A nanobody against SoxZ

The target is a sulphur oxidation protein SoxZ domain-containing protein from Alphaproteobacteria.

Target sequence: MSTPRIRLPESASEGEEIEIRTLLTHPMITGVSSDDPRDMLTRFEARMNGETVFAYDFANGSAANPTFIFFVRAAAPGEFSFTWTHEDGQSVSAEESVRIS

Starting nanobody, numbered sequentially like the target: QVQLQESGGGLVQAGESLRLSCAASGGTSSFYLMGWFRQAPGKEREFVASINWRVGAIYAMDFVKGRFTISRDNSKNTLYLQMNSLKPEDTAVYYCAAQRNLGSVNTASWWQYWGQGTQVTVSS

Backbone model:
Amino acid sequence: MSTPRIRLPESASEGEEIEIRTLLTHPMITGVSSDDPRDMLTRFEARMNGETVFAYDFANGSAANPTFIFFVRAAAPGEFSFTWTHEDGQSVSAEESVRIS
Amino acid sequence: QVQLQESGGGLVQAGESLRLSCAASGGTSSFYLMGWFRQAPGKEREFVASINWRVGAIYAMDFVKGRFTISRDNSKNTLYLQMNSLKPEDTAVYYCAAQRNLGSVNTASWWQYWGQGTQVTVSS
Repeated sequence: MSTPRIRLPESASEGEEIEIRTLLTHPMITGVSSDDPRDMLTRFEARMNGETVFAYDFANGSAANPTFIFFVRAAAPGEFSFTWTHEDGQSVSAEESVRIS
Repeated sequence: QVQLQESGGGLVQAGESLRLSCAASGGTSSFYLMGWFRQAPGKEREFVASINWRVGAIYAMDFVKGRFTISRDNSKNTLYLQMNSLKPEDTAVYYCAAQRNLGSVNTASWWQYWGQGTQVTVSS
């Protein structure tokens, strides 16, 4: 199980637009064009302070090693969580904090 | 009654720019997301970019990243798509859309409100 890579600023002003970059190493194997067993994520979700700020549903055409770059207006307390859900119901998560001033 | 009205489409040459507008009315304060989809002839409707109407988060698909910029004018309830460095493969009907209940950005069935579309044609 790979550790997600998250890039976001250490700190931000309240209301400042910040860039968030995420990467999860994952093969995204559909099983349609090869003998390899199907191994697909279904959803990525980012939350700030418990509220979903970005979500994406994966499909058969989704590339391996999914990467997202998105922007969020920062708000205190600045607690972020990121979740990738697999078709089998398991998930990988990461948590990050941004110091909000 | 929610209404979304696109404008700004047209015929342009490759490399040129267009700015699409979407005027929204009828309860826009309750939107979670607004965004743009496009549909080329013979293809499925495809998510392009979104802005979270509550927290300002934006996202654009890789195939337009760096070329298209989504933005809003809160005072006019207007959503924009600035489209630079246009390519023939960008030719499509572009639809403005909105979600009241946050689902995902790219699954069209989560988007409850749709404009009628505006045609963008990019010639080589």

All structures and outcomes here are computed predictions, untested by experiment.

1. Q: In the binder's CDR3 loop, Thr107 hydrogen-bonds to target Asp57. Does changing threonine 107 to serine compromise binding relative to the starting design? A: Yes, predicted binding falls sharply, and no reliable pose emerges. Serine keeps a hydroxyl that could serve the same bond, so the contacts do not explain the loss. The starting design remains the incumbent, the best so far.

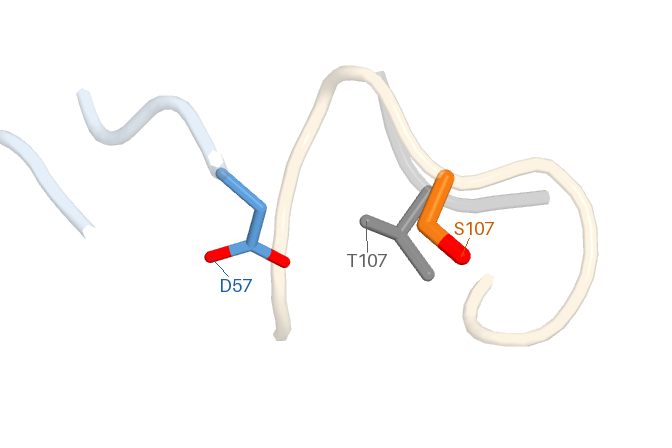
Threonine 107 to serine, overlaid on the earlier pose near target Asp57, with the old side chain gray, the new one orange and target residues blue. In every panel, a dashed line is a polar contact in that particular model; the text goes by what most predictions agree on, which may be fewer bonds.

2. Q: Binder Tyr32 (CDR1) grazes target Glu51, Asn52 (CDR2) grazes Thr52 and Val53, Gly103 (CDR3) grazes Arg43 and Ala55, and Thr107 bonds to Asp57. Does it hurt or help to change tyrosine 32 to phenylalanine, asparagine 52 to alanine, glycine 103 to aspartate and threonine 107 to tyrosine? A: It hurts predicted binding badly, leaving the placement uncertain. Tyrosine may be too long to bond to Asp57, but blame cannot be apportioned. The incumbent stays.

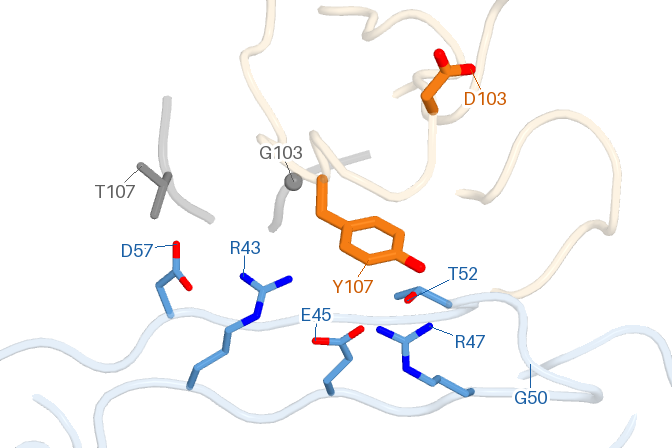
Threonine 107 to tyrosine and glycine 103 to aspartate, overlaid on the earlier pose near target Arg43, Thr52 and Asp57.

3. Q: Binder Ile58 in CDR2 makes a backbone-to-backbone hydrogen bond with target Phe71. Which way does isoleucine 58 to leucine shift affinity? A: Neither way; predicted affinity is about the same. Leu58 only brushes target Phe70 and Phe71, without the backbone bond, yet the two similarly sized hydrophobic residues appear interchangeable here. Ile58 is kept.

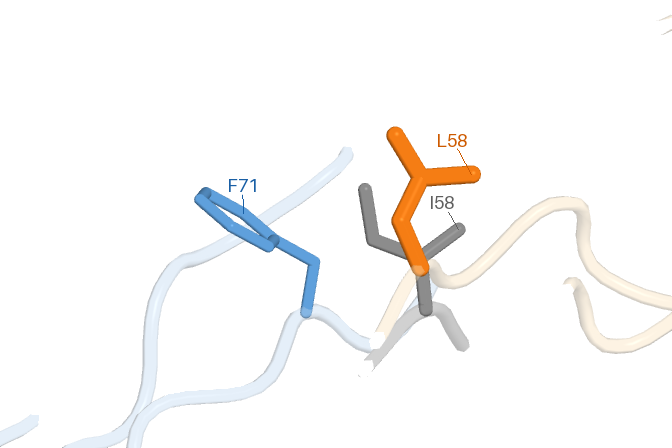
Isoleucine 58 to leucine beside target Phe71.

4. Q: Binder Gly56 in CDR2 has only glancing contact with target Phe71 and Arg73. What is the likely effect of glycine 56 to tyrosine? A: A large predicted gain in binding. The tyrosine packs against target Arg73 and bonds to it backbone to backbone, while binder Asn52 gains a hydrogen bond to the backbone of target Val53. An aromatic ring suits arginine's long, flat-ended side chain, and replacing flexible glycine may steady the loop. This becomes the incumbent.

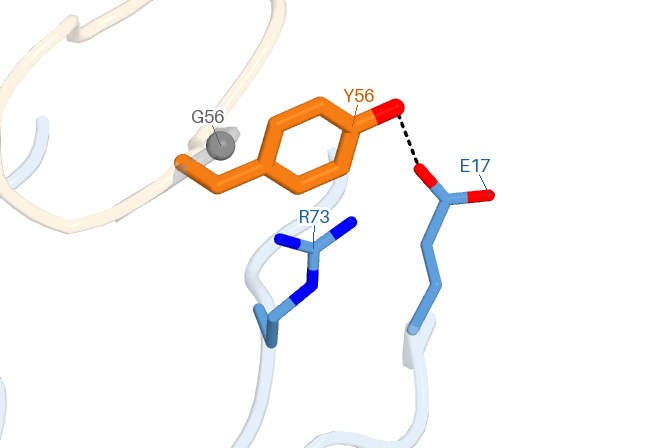
Glycine 56 to tyrosine with target Glu17 and Arg73.

5. Q: In CDR2, binder Arg54 forms a salt bridge with target Glu51, Tyr56 holds Arg73, and Tyr59 packs against the target's Phe54, Tyr56, Phe68 and Phe70. In CDR3, Asn106 lies against target Tyr56 and Asp57, bonding to the latter's backbone. Is binding compromised by arginine 54 to lysine, tyrosine 56 to alanine, tyrosine 59 to histidine and asparagine 106 to isoleucine? A: Yes, severely in the prediction, which yields no dependable pose. Shrinking both tyrosines and removing a polar amide plausibly weakens several anchors at once. The incumbent stands.

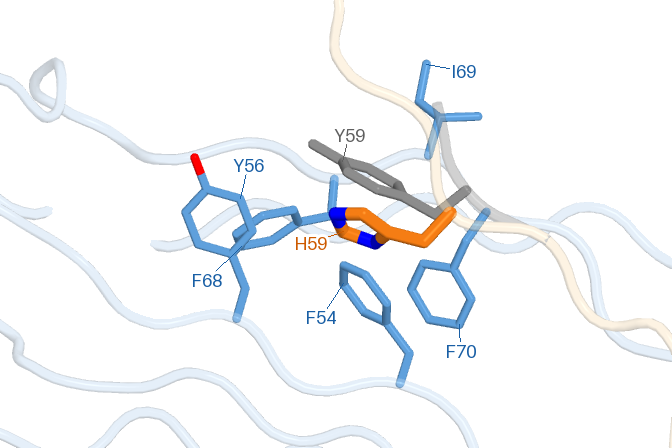
Tyrosine 59 to histidine, overlaid on the earlier pose among target Phe54, Tyr56, Phe68, Ile69 and Phe70.

6. Q: Binder Asn52 now bonds to the backbone of target Val53. Does asparagine 52 to phenylalanine hurt or help? A: It hurts predicted binding greatly, and the binder finds no settled position. Phenylalanine's side chain cannot hydrogen-bond, and a nonpolar ring may be a poor neighbour for the target's backbone here. Asn52 stays.

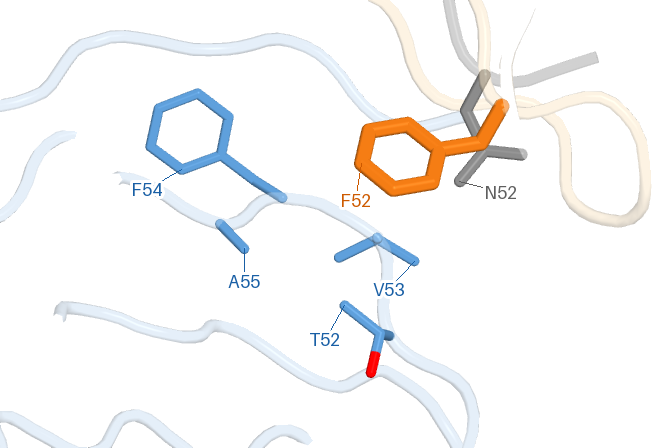
Asparagine 52 to phenylalanine beside target Thr52, Val53, Phe54 and Ala55.

7. Q: Binder Tyr56 and Ile58 pack against and pair backbones with target Arg73 and Phe71, respectively. In CDR3, Ser104 touches target Tyr56 and bonds to Asp57, while Val105 rests on Phe54 and pairs backbones with Ala55. Where does affinity go with tyrosine 56 to glycine, isoleucine 58 to lysine, serine 104 to alanine and valine 105 to threonine? A: Steeply downward in the prediction, with no trustworthy pose. The set undoes step 4 and removes a hydroxyl serving Asp57, either of which could contribute. It is dropped.

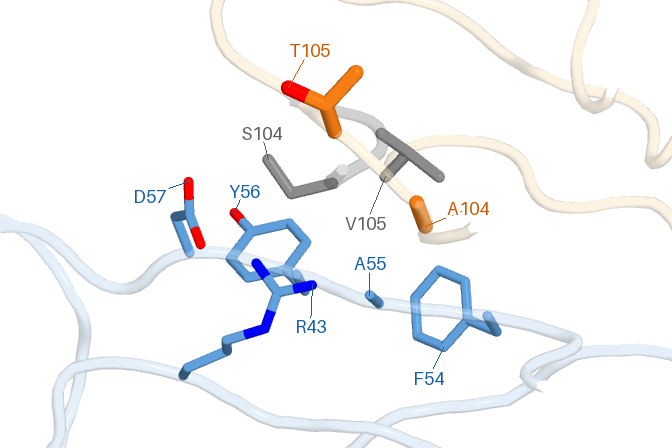
Serine 104 to alanine and valine 105 to threonine, overlaid on the earlier pose near target Phe54, Ala55, Tyr56 and Asp57.

8. Q: Binder Gly103 only skims target Arg43 and Ala55. What is glycine 103 to arginine likely to do? A: Likely bring a large gain in binding. The backbone of Arg103 bonds to target Arg43, binder Leu102 gains packing against target Phe54, and binder Trp110 bonds to target Asp57. Since the new bond at 103 uses its backbone, the benefit may come from a better-shaped CDR3 more than from the charge. This is the new incumbent.

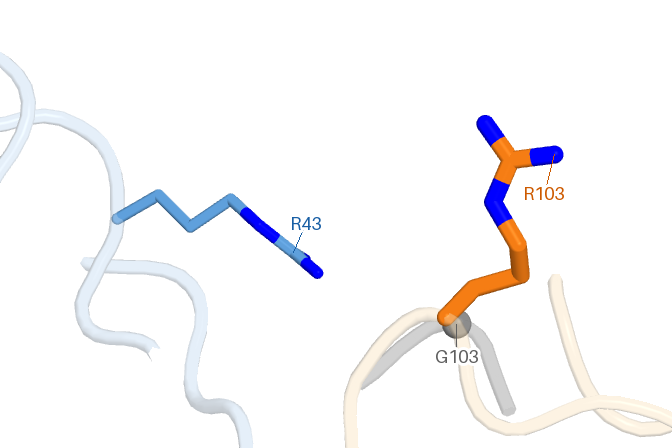
Glycine 103 to arginine beside target Arg43.

9. Q: Binder Leu102 in CDR3 packs against target Thr52, Phe54 and Ala55. Does leucine 102 to asparagine compromise binding? A: No, it is predicted to match the incumbent. Asn102 packs against Thr52 and bonds to its backbone, and binder Ser104 gains a bond to target Arg43 and packing against Ala55. However, binder Tyr32 and Asn52 lose their bonds to the target backbone, and Ile58 loses packing against target Phe71. The trade appears even, and Leu102 stays.

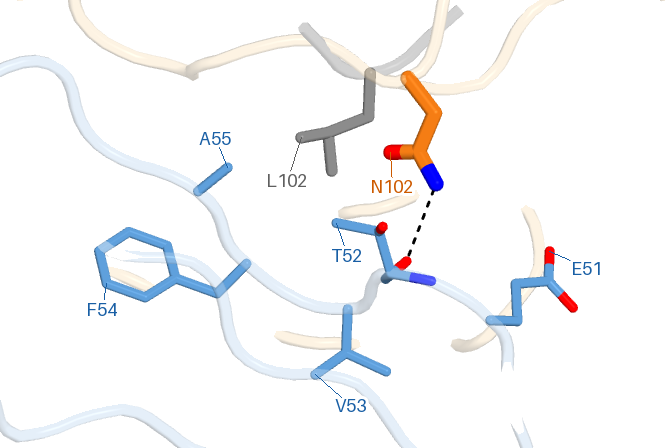
Leucine 102 to asparagine along target Glu51 to Ala55.

10. Q: Binder Tyr56, Ile58 and Val105 pair backbones with target Arg73, Phe71 and Ala55, respectively, and the backbone of Arg103 bonds to target Arg43. Do tyrosine 56 to glycine, isoleucine 58 to lysine, arginine 103 to aspartate and valine 105 to threonine together hurt or help? A: They hurt predicted binding heavily, and no convincing pose remains. Removing the residues gained in steps 4 and 8 is a plausible cause, though no substitution is isolated. The incumbent holds.

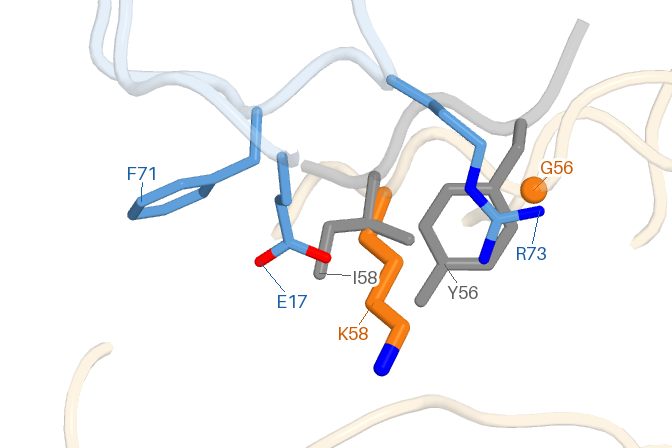
Tyrosine 56 to glycine and isoleucine 58 to lysine, overlaid on the earlier pose near target Glu17, Phe71 and Arg73.

11. Q: Binder Trp53 (CDR2) and Trp111 (CDR3) make no lasting target contact, Ile58 engages target Phe71, and Leu102 lies against Thr52, Phe54 and Ala55. Which way does affinity move with tryptophan 53 to leucine, isoleucine 58 to arginine, leucine 102 to asparagine and tryptophan 111 to tyrosine? A: Upward; predicted affinity plainly rises. Arg58 keeps the Phe71 contacts and adds a salt bridge to target Glu17. Asn102 bonds to the backbone of target Thr52, and Ser104 to target Arg43, while Leu53 and Tyr111 make no lasting contact. Binder Tyr32 and Asn52 lose their bonds to the target backbone, and Arg54 its salt bridge. Reaching Glu17 may help, but the credit belongs to the set, which is carried forward whole.

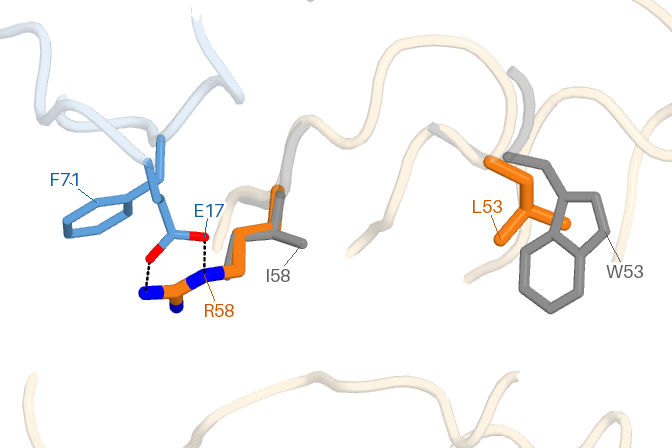
Isoleucine 58 to arginine and tryptophan 53 to leucine, with target Glu17 and Phe71.

12. Q: Binder Tyr59 nestles among the target's Phe54, Tyr56, Phe68, Ile69 and Phe70. What is the likely effect of tyrosine 59 to tryptophan? A: Likely a clear loss in binding. Trp59 keeps the aromatic neighbours but swaps packing against Ile69 for a bond to its backbone. The larger ring may fit this patch less well, despite the added bond. Tyr59 is retained.

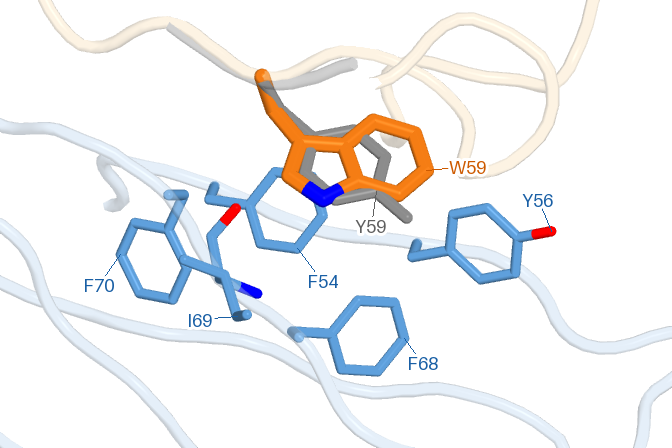
Tyrosine 59 to tryptophan among target Phe54, Tyr56, Phe68, Ile69 and Phe70.

13. Q: Binder Tyr32 grazes target Glu51, Asn52 grazes Thr52 and Val53, Val55 (CDR2) packs against Val53, and Val105 engages Phe54 and Ala55. Do tyrosine 32 to valine, asparagine 52 to tyrosine, valine 55 to serine and valine 105 to leucine compromise binding? A: Yes, predicted binding is far weaker. Val32 has no steady contact, but Tyr52 packs against target Val53 and Phe54 and bonds to the backbone of Ala55, and Leu105 adds packing on Ala55. Ser55 pairs backbones with target Arg73 as binder Tyr56 loses that bond, and binder Ser104 and Asn106 lose some packing. Despite further bonds gained elsewhere, the larger residues may push both loops out of place. The incumbent stays.

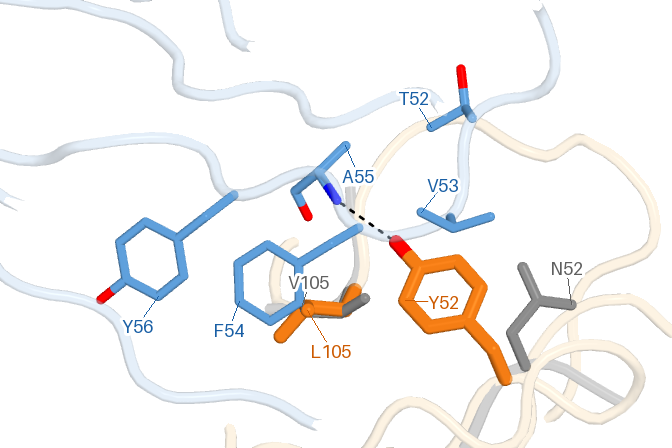
Valine 105 to leucine and asparagine 52 to tyrosine along target Thr52 to Tyr56.

14. Q: Binder Ala57 in CDR2 packs against target Val53 and Val72. Does alanine 57 to proline hurt or help? A: It hurts, with a large predicted loss. Pro57 touches both valines, but binder Tyr56 loses its backbone bond to target Arg73, and Ser104 its bond to target Arg43. Proline's rigid ring probably distorts a stretch that must pair with a target strand. Ala57 is kept.

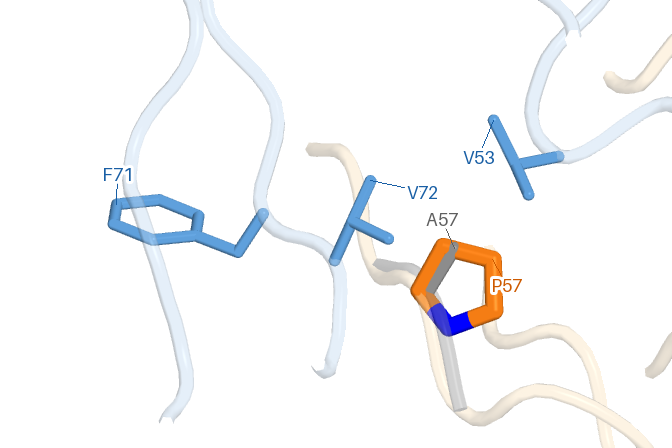
Alanine 57 to proline with target Val53, Phe71 and Val72.

15. Q: Binder Arg58 forms a salt bridge with target Glu17, and packs and pairs backbones with Phe71. In which direction does arginine 58 to tyrosine shift affinity? A: Neither; affinity is likely unchanged. Tyr58 keeps the Phe71 contacts and hydrogen-bonds to Glu17, suggesting that a long, neutral donor serves as well as a positive charge. Arg58 stays.

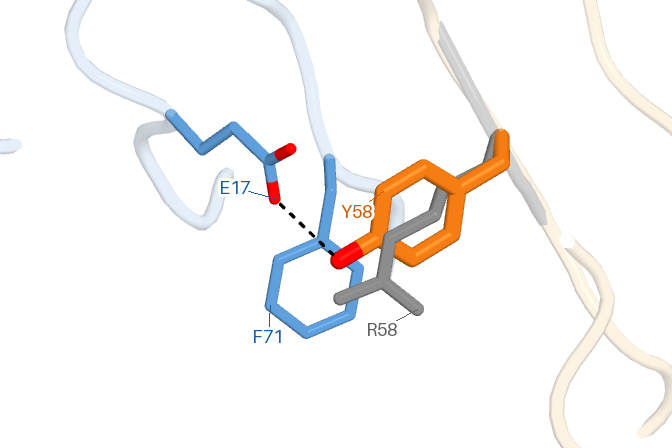
Arginine 58 to tyrosine with target Glu17 and Phe71.

16. Q: In the incumbent, binder Arg103 only brushes target Ala55. What is the likely effect of arginine 103 to tyrosine? A: Likely no real change in binding. Tyr103 makes the same faint contact, which fits the idea that step 8 reshaped the loop without depending on arginine's charge. Arg103 remains.

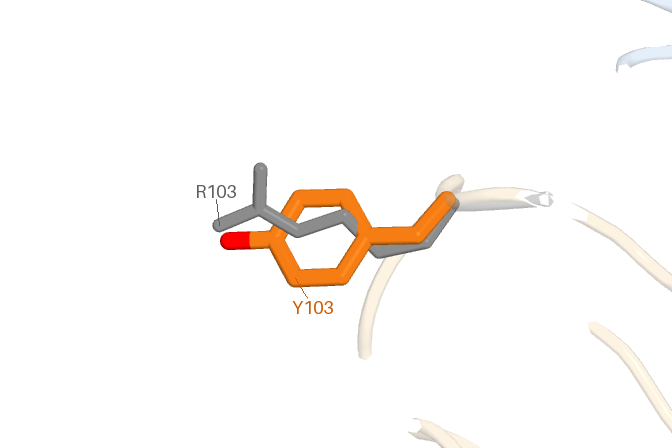
Arginine 103 to tyrosine, with no target residue near enough to be drawn.

17. Q: Binder Asn52 skims target Thr52 and Val53, Asn102 and Val105 bond to the backbones of target Thr52 and Ala55, respectively, and Thr107 bonds to Asp57. Is binding compromised by asparagine 52 to aspartate, asparagine 102 to glycine, valine 105 to proline and threonine 107 to tyrosine? A: Yes, predicted binding drops drastically, without a reliable pose. Proline lacks the backbone NH used in strand pairing, and Tyr107 also featured in step 2, but neither is tested alone. The incumbent is unchanged.

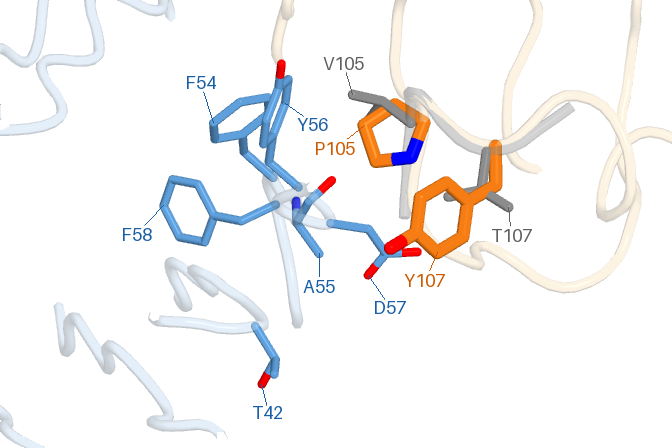
Valine 105 to proline and threonine 107 to tyrosine, overlaid on the earlier pose near target Phe54, Ala55, Tyr56 and Asp57.

18. Q: Binder Thr107 still hydrogen-bonds to target Asp57. Does threonine 107 to asparagine hurt or help? A: Neither, by prediction. Asn107 keeps the bond, although binder Ser104 loses its bond to target Arg43 and Asn106 its packing against Asp57. An amide apparently can stand in for the hydroxyl, though serine's result in step 1 suggests that a donor alone is not enough. Thr107 stays.

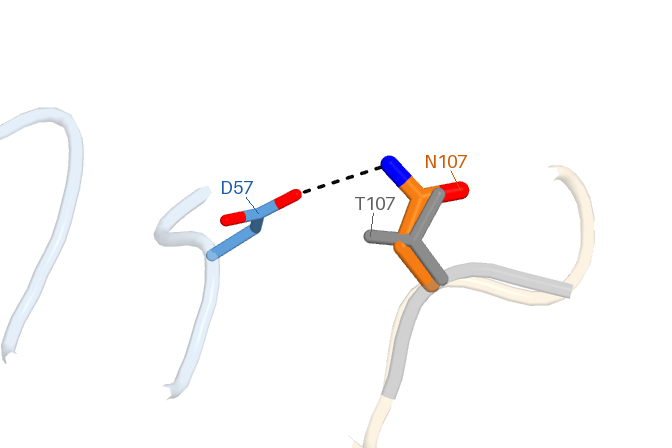
Threonine 107 to asparagine beside target Asp57.

The best design overall comes from step 11. It carries Leu53, Tyr56, Arg58, Asn102, Arg103 and Tyr111, has a confidently modelled interface, and is predicted to bind far better than the start.

Final sequence: QVQLQESGGGLVQAGESLRLSCAASGGTSSFYLMGWFRQAPGKEREFVASINLRVYARYAMDFVKGRFTISRDNSKNTLYLQMNSLKPEDTAVYYCAAQRNNRSVNTASWYQYWGQGTQVTVSS

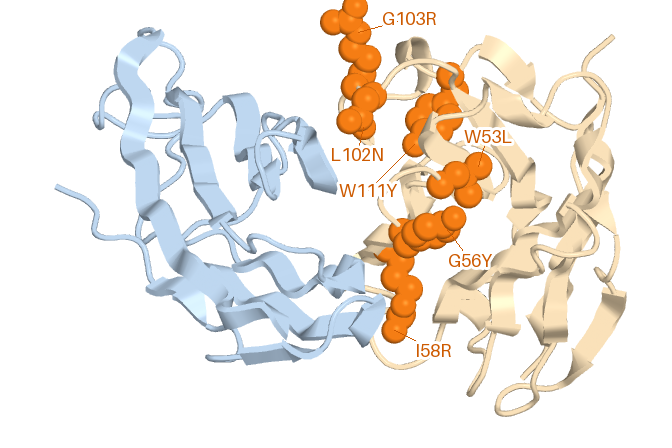
The final complex, with the target pale blue, the binder pale orange and side chains that differ from the start as orange spheres.

What does this target want from a binder? The predictions favor loops that pair backbones with its strands: binder positions 56 and 58 with target Arg73 and Phe71, and position 105 with target Ala55. In CDR2 they favor tyrosine at 56 against Arg73, small hydrophobic residues at 55 and 57 against target Val53, and tyrosine at 59 on the aromatic patch, with framework Met61 against target Tyr56. Arginine or tyrosine at 58 can reach target Glu17.

In CDR3, the favored designs keep Val105 against target Phe54 and compact polar residues at 104, 106 and 107 around target Asp57, with threonine or asparagine at 107. Position 102 accepts leucine or asparagine, and 103 does better with arginine than glycine, with tyrosine a comparable alternative.

The predictions disfavor glycine at 56, proline at 57, phenylalanine at 52, tryptophan at 59 and serine at 107. Every set that replaces Val105 also fares badly, though that position is never changed alone.